The starting design was a nanobody of 126 residues, set against a cupin domain-containing protein.

Target sequence: MSAGIYVLPPGATDNQSPHKEDEIYYVVRGKSKMRLGREERSISQGDVIFVEKNLEHRFFDIAEELVLLVVFAPAESG

Starting nanobody: DVQLVESGGGLVQAGGSLRLSCAASGFTFSNYVMYWGRQAPGKGREWVSGISPSGSVTAYASSVKGRFTISRDNAKNTLYLQMNNLKPEDTALYYCVKNEDPYRLWLNDTSWFDYWGQGTQVTVSS

Predicted starting complex, target first:
Amino acid sequence: MSAGIYVLPPGATDNQSPHKEDEIYYVVRGKSKMRLGREERSISQGDVIFVEKNLEHRFFDIAEELVLLVVFAPAESG
Amino acid sequence: DVQLVESGGGLVQAGGSLRLSCAASGFTFSNYVMYWGRQAPGKGREWVSGISPSGSVTAYASSVKGRFTISRDNAKNTLYLQMNNLKPEDTALYYCVKNEDPYRLWLNDTSWFDYWGQGTQVTVSS
């Protein structure tokens, strides 16, 4: 397993590609929208989001600094 | 070219304090997550601390939390590590680290350390 903190300032472009690992995001603080495959939803502090491996996702419409704990299982390979 | 130049190391007695500095150039310092790492003689590299681009988020290895404080001055392109209550096990070469990913602060993991300074030696006597 690997872990990190993803910190996106207002107006940031999230350029991540789909990962080969399952992911959990926890929203430490901030607000944005999130695309999960073809779905869009709003996210805010306290939300837990599971992202299946190989599912395209990105954060967008970042209104205030977005701070996310991210955990990959197994360890993120790039 | 990315350059990271550490300073502020030295010999100090256990319980003492040091402040390390890292002068950064060759990139837009304020856009990047930055780290301190260390390497004790005969050991592998150890993740010590990381800080978000604005300084709003900091993270520490459990062995240094409460004793070390990472900070940055984006106007001076300088990263800092305030080390208090130093212990002999803190003896190491300390280096400043930059990752290619500007926004992701990896925790307790040196696999993503893309650029390293030359290091500054910290020696803590008992």

Residues are numbered sequentially along each chain, without an antibody numbering scheme. Nothing here was measured: the structures were predicted, and each mutation's effect was inferred from the computed interface.

CDR3 ran alongside a strand near the target's N-terminus. Binder Tyr103, Leu105 and Leu107 made backbone-to-backbone hydrogen bonds with target Val7, Ile5 and Ala3, respectively, much as neighbouring strands do in a sheet. Binder Arg104 rested on target Tyr6, Trp106 on target Ala3, Phe72 and Glu76, and Trp112 on target Glu76. In CDR2, Ser52 and Val57 lay against target Val7, while Ser54 and Ser56 hydrogen-bonded to target Glu65. Each round was compared with the best design up to that point, called the parent sequence.

Round 1 was p.Ser111Arg, and the predicted call was better. Ser111, in CDR3, had no stable contact with the target, whereas arginine hydrogen-bonded to the backbone of target Glu76. Its length probably let it reach a partner that serine could not. The mutation entered the parent sequence.

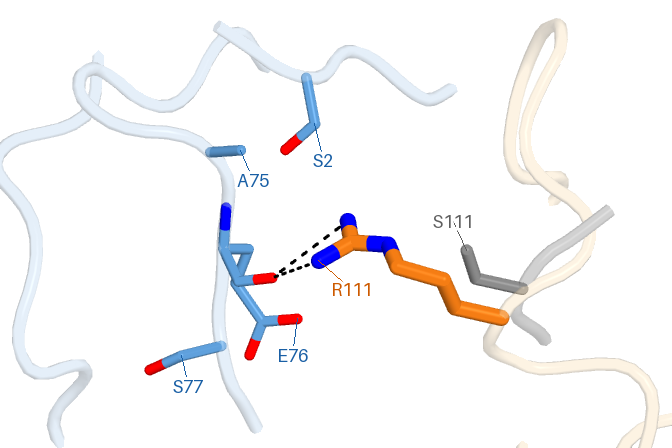
The p.Ser111Arg site near target Ser2 and Glu76, with the old side chain gray, the new one orange and target residues blue. Each close-up shows one of several predicted models, with close polar atoms joined by dashes; some don't hold up in repeat predictions, and the text doesn't count them.

In round 2, modeling suggested that, upon p.Arg104Leu, the binder gained affinity for the target. Arginine had packed against target Tyr6, and leucine kept that contact while adding target Gly4. An aromatic ring beside a glycine offers a largely nonpolar surface, which plausibly suited a compact hydrocarbon better than a charged group. Leu104 was carried forward.

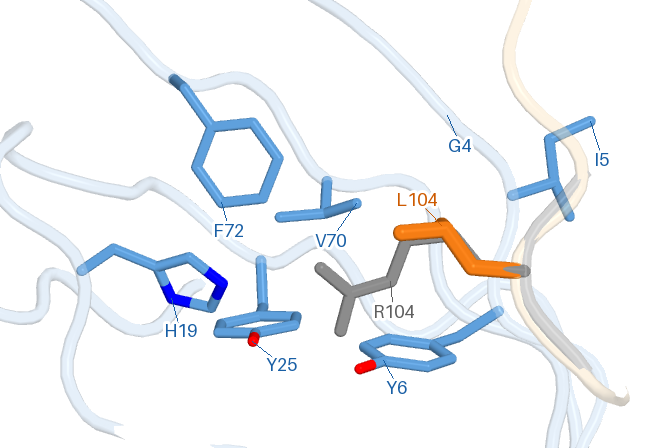
The p.Arg104Leu site with target Gly4, Tyr6, Val70 and Phe72.

Round 3 introduced p.Glu100Asp, and predicted binding moved in neither direction. This shortened an acidic CDR3 side chain by one carbon, but neither version made a lasting contact with the target. The parent sequence was retained.

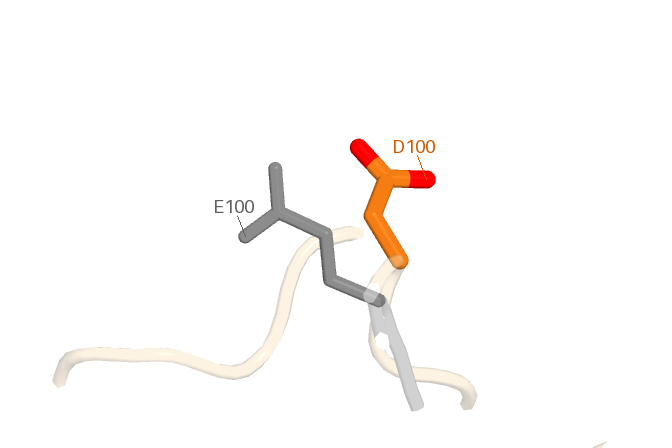
The p.Glu100Asp site, with no target residue near enough to be drawn.

Round 4 evaluated p.Trp106Gly, which hurt predicted binding. Tryptophan had covered target Ala3 and Phe72, while glycine only grazed target Ala3 and Gly4. Removing the indole ring presumably left that nonpolar patch uncovered, and may also have made the loop floppier. Trp106 stayed.

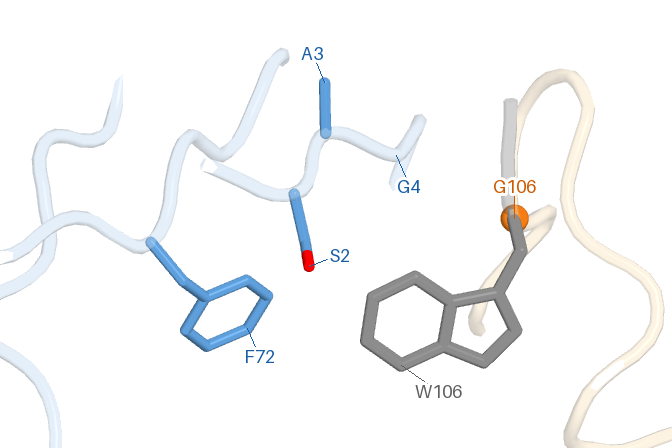
The p.Trp106Gly site with target Ser2, Ala3, Gly4 and Phe72.

For round 5, p.Tyr103Ile/p.Leu104Asp, the predicted call was far worse. In the parent sequence, Tyr103 lay against target Tyr6, Leu8, Pro9 and Ala12, and Leu104 against target Gly4 and Tyr6. The variant could not be placed reliably, so its contacts were unknown. Losing a broad ring and putting a charge on a nonpolar surface were both plausible costs, but they could not be separated. Both mutations were dropped.

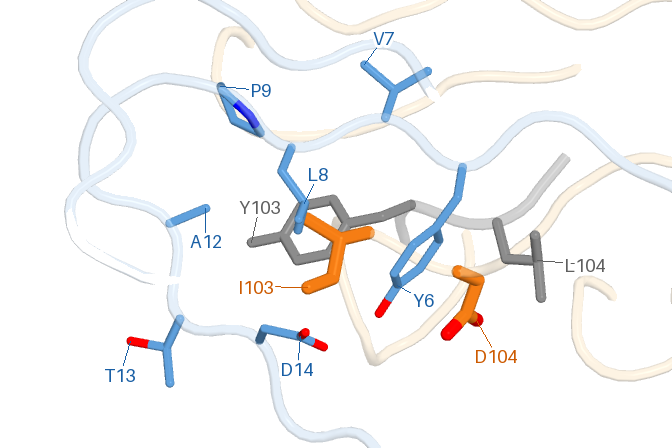
The p.Tyr103Ile/p.Leu104Asp sites with target Tyr6, Val7, Leu8, Pro9 and Ala12.

Modeling of round 6 suggested that, upon p.Gly55Ser, the binder retained its affinity. Neither residue at this CDR2 position engaged the target consistently. The neighbouring Ser56 picked up a backbone hydrogen bond with target Arg29, to no evident benefit, and Gly55 was kept.

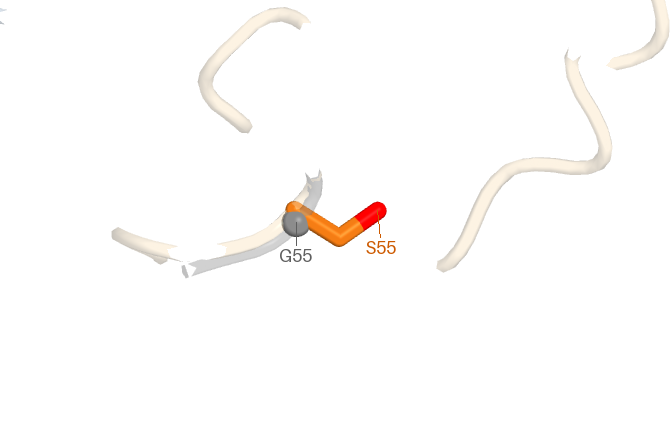
The p.Gly55Ser site, with no target residue within drawing range.

Round 7 brought p.Ser52Pro, and the direction of predicted binding was flat. Proline packed against target Val7 as serine had, although binder Val57 lost its own contact with that residue. The serine hydroxyl therefore seemed dispensable, but the parent sequence remained as it was.

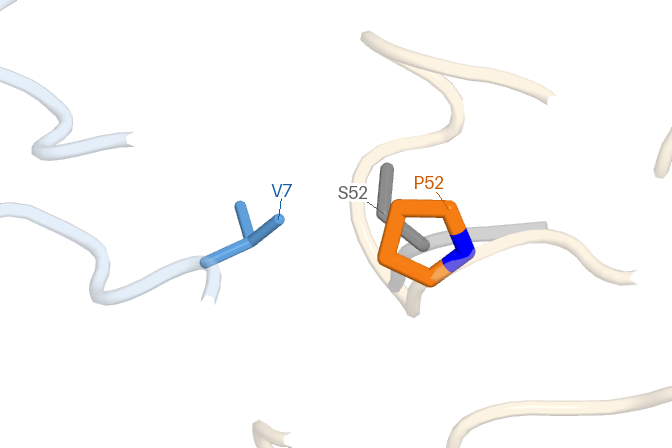
The p.Ser52Pro site with target Val7.

Binding was evaluated in round 8 for p.Leu104Lys, which weakened it in the prediction. Lysine still touched target Tyr6 but gave up target Gly4, the same pattern arginine had shown. Both long, positively charged residues had now fared worse than leucine, supporting the inference that this spot favored a branched nonpolar side chain. Leu104 stayed.

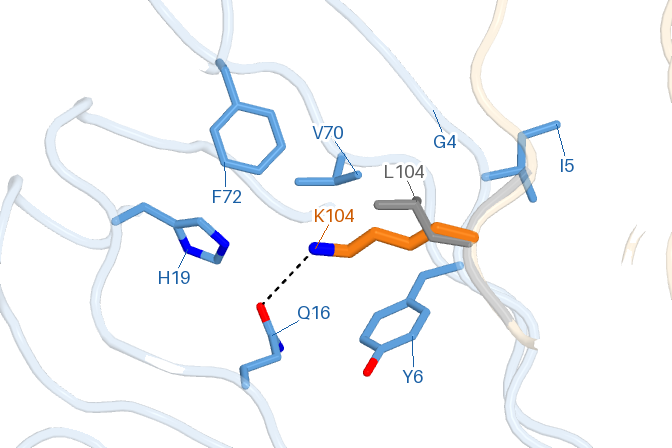
The p.Leu104Lys site with target Gly4, Tyr6, His19 and Phe72.

Round 9 was p.Asn108Phe/p.Trp112Asn, and the computed call was better. One CDR3 position gained an aromatic ring and another lost one. Neither had a stable target contact before or after, since Trp112 no longer rested on target Glu76 in the parent sequence. The contacts did not explain the gain, and neither mutation could be credited alone. Both were carried forward.

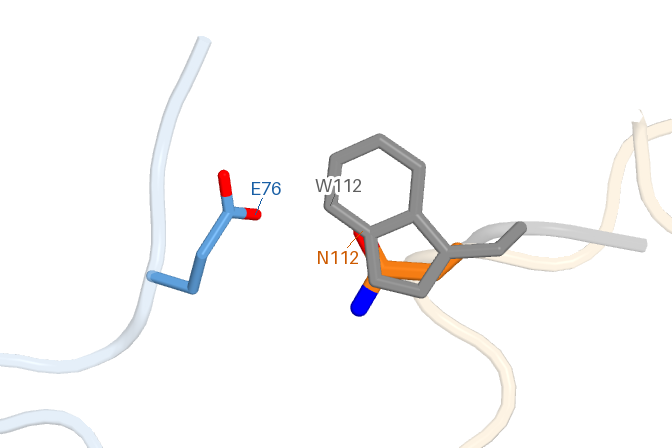
The p.Trp112Asn site with target Glu76.

In round 10, modeling suggested that, upon p.Val57Ile/p.Leu107Val, the binder lost much of its affinity. Val57 had sat against target Ile5, Val7 and Val67, while Leu107 had covered target Ala3, Gly4 and Ile5 and paired with the Ala3 backbone. No trustworthy placement emerged for the variant. Both substitutions preserved nonpolar character, so shape may have mattered at one or both sites. Neither was kept.

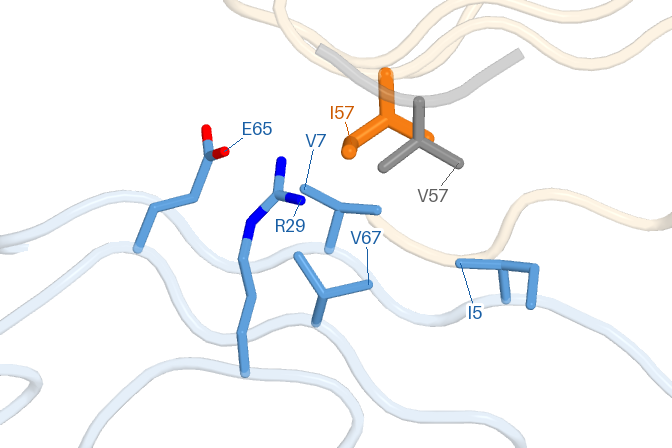
The p.Val57Ile site with target Ile5, Val7 and Val67.

Round 11 introduced p.Arg111Tyr, and predicted binding went sharply downward. Arg111 was by then hydrogen-bonded to target Ser2, and tyrosine found no stable partner. Binder Val57 also left target Ile5 and Val67, and Tyr103 left target Tyr6, despite new contacts such as a hydrogen bond from binder Asp101 to that tyrosine. Such widespread changes suggested that the binder had shifted, perhaps because a rigid ring could not replace arginine's flexible reach. Arg111 stayed.

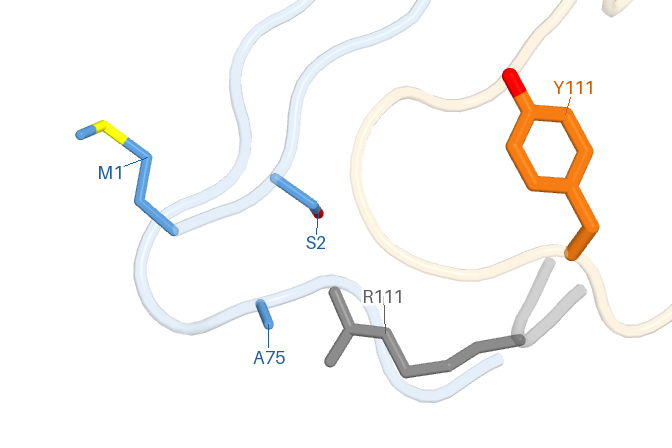
The p.Arg111Tyr site with target Met1, Ser2 and Ala75.

Round 12 evaluated p.Leu105Ile, which neither helped nor hurt predicted binding. Both isomers packed on target Ile5 and hydrogen-bonded to its backbone, though binder Trp106 lost touch with target Ala3. Either branching pattern apparently served here, and Leu105 was retained.

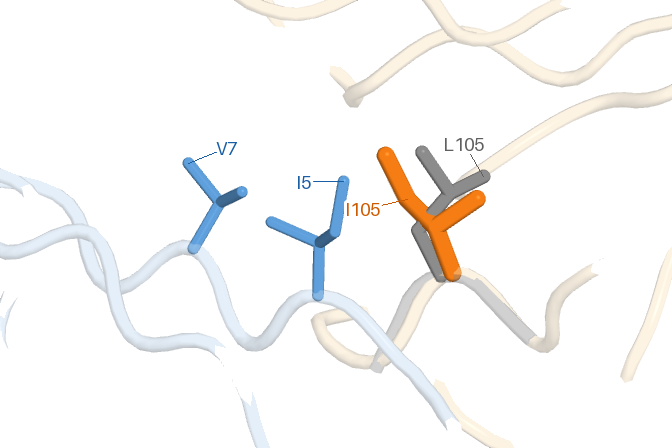
The p.Leu105Ile site with target Ile5 and Val7.

For round 13, p.Pro53Gln, the predicted call was better. Pro53, in CDR2, had made no lasting contact. Glutamine hydrogen-bonded to the backbone of target Val7 and packed against target Val7 and Pro9, while binder Val57 released Val7. A flexible side chain ending in an amide probably suited this spot because it could offer both packing and a polar partner for the backbone. Gln53 joined the parent sequence.

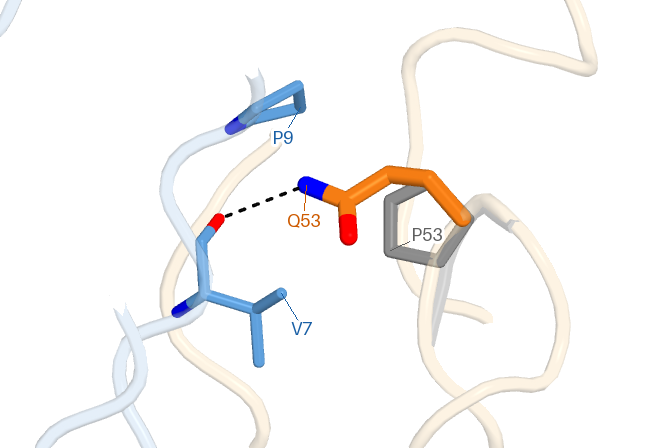
The p.Pro53Gln site with target Val7 and Pro9.

Modeling of round 14 suggested that, upon p.Tyr103His/p.Leu107Gly, the binder lost a great deal of affinity. Histidine preserved the backbone pairing with target Val7 but packed only on target Leu8, giving up Tyr6, Pro9 and Ala12. Glycine lost the pairing with target Ala3 and merely brushed that residue and Gly4. Binder Trp106 now paired with target Ile5, hinting that the loop had slipped. Reduced packing at either end of the paired stretch could have been responsible, and both mutations were discarded.

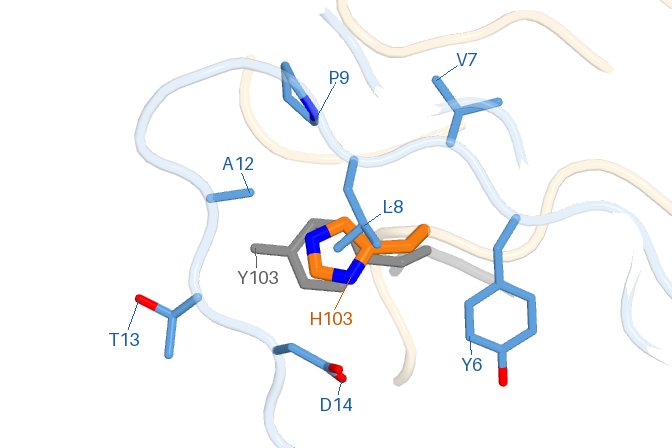
The p.Tyr103His site with target Tyr6, Val7, Leu8, Pro9 and Ala12.

Round 15 brought p.Trp106Val, and the direction of predicted binding was steeply downward. Tryptophan had spanned target Ser2, Ala3 and Phe72. Valine instead packed on target Ile5 and paired with its backbone, while binder Leu105 moved against target Val7 and CDR2 lost contacts with target Val7, Arg29 and Val67. Together with the glycine result, this suggested that the large ring was needed to cover its patch and perhaps to keep the strands aligned. Trp106 remained.

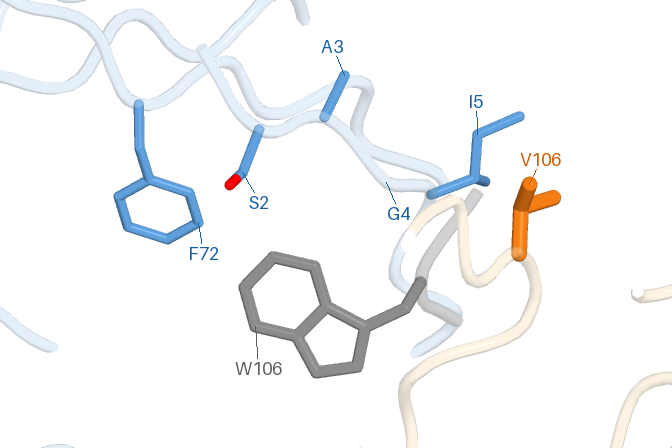
The p.Trp106Val site with target Ser2, Ala3, Ile5 and Phe72.

Binding was evaluated in round 16 for p.Tyr103Pro/p.Arg111Tyr, which hurt it greatly in the prediction. Tyr103 had paired with target Val7, and Arg111 had hydrogen-bonded to target Ser2 and the Met1 backbone. The variant's position on the target was too uncertain to interpret. Proline lacks the backbone NH used in strand pairing, but p.Arg111Tyr had already been very costly alone, so proline's share was unknown. Neither mutation was kept.

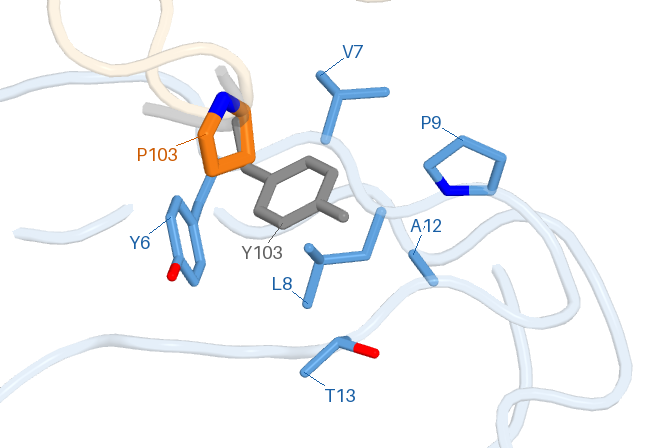
The p.Tyr103Pro site with target Tyr6, Val7, Leu8 and Pro9.

Round 17 was p.Ser54Ala/p.Leu107Pro, and the computed call was far worse. Ser54 had only skimmed target Glu65, whereas Leu107 had both paired with and packed on the target strand. Neither replacement held a stable contact. Binder Trp106 moved onto target Gly4, and CDR2 again lost contacts with target Val7, Arg29 and Val67. Disruption of strand pairing by proline seemed the likelier cause, although it was not tested alone. The parent sequence stood.

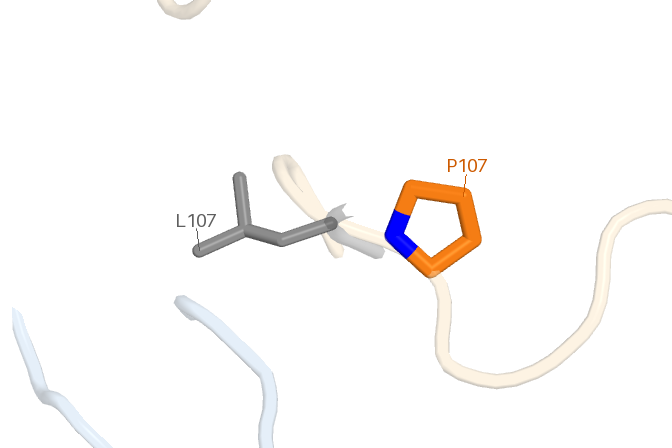
The p.Leu107Pro site, with the old binder laid onto the new pose and no target residue near enough to be drawn.

The best design overall came from round 13 and carried p.Pro53Gln/p.Arg104Leu/p.Asn108Phe/p.Ser111Arg/p.Trp112Asn. Its interface was modeled with confidence, and it was predicted to bind far better than the starting design.

Final nanobody: DVQLVESGGGLVQAGGSLRLSCAASGFTFSNYVMYWGRQAPGKGREWVSGISQSGSVTAYASSVKGRFTISRDNAKNTLYLQMNNLKPEDTALYYCVKNEDPYLLWLFDTRNFDYWGQGTQVTVSS

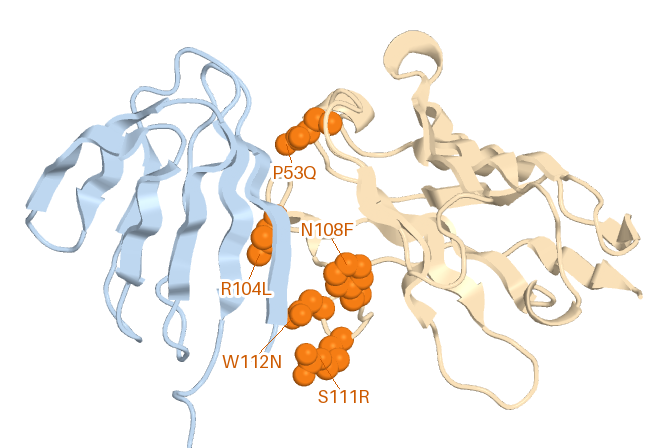
The whole final complex, with the target pale blue, the binder pale orange and side chains differing from the start shown as orange spheres.

The predictions favored a binder whose positions 103, 105 and 107 paired with the backbone of target Val7, Ile5 and Ala3, supported by aromatic and nonpolar side chains. That meant leucine at 104 over target Gly4 and Tyr6, leucine or isoleucine at 105 on target Ile5, and tryptophan at 106 against target Ala3 and Phe72. Binder Tyr103, Leu107 and Val57 also packed extensively and appeared worth preserving, although each was only ever changed alongside another residue.

Around this core, the predictions favored long hydrogen-bonding side chains: glutamine at binder position 53, reaching target Val7, and arginine at 111, reaching target Met1 and Ser2. Binder Phe108 and Asn112 were favored as a pair for unexplained reasons, while the substitutions tried at 52, 55 and 100 mattered little. The changes to avoid were charge at 104, small residues at 106, tyrosine at 111 and, less certainly, proline or glycine within the paired stretch of CDR3.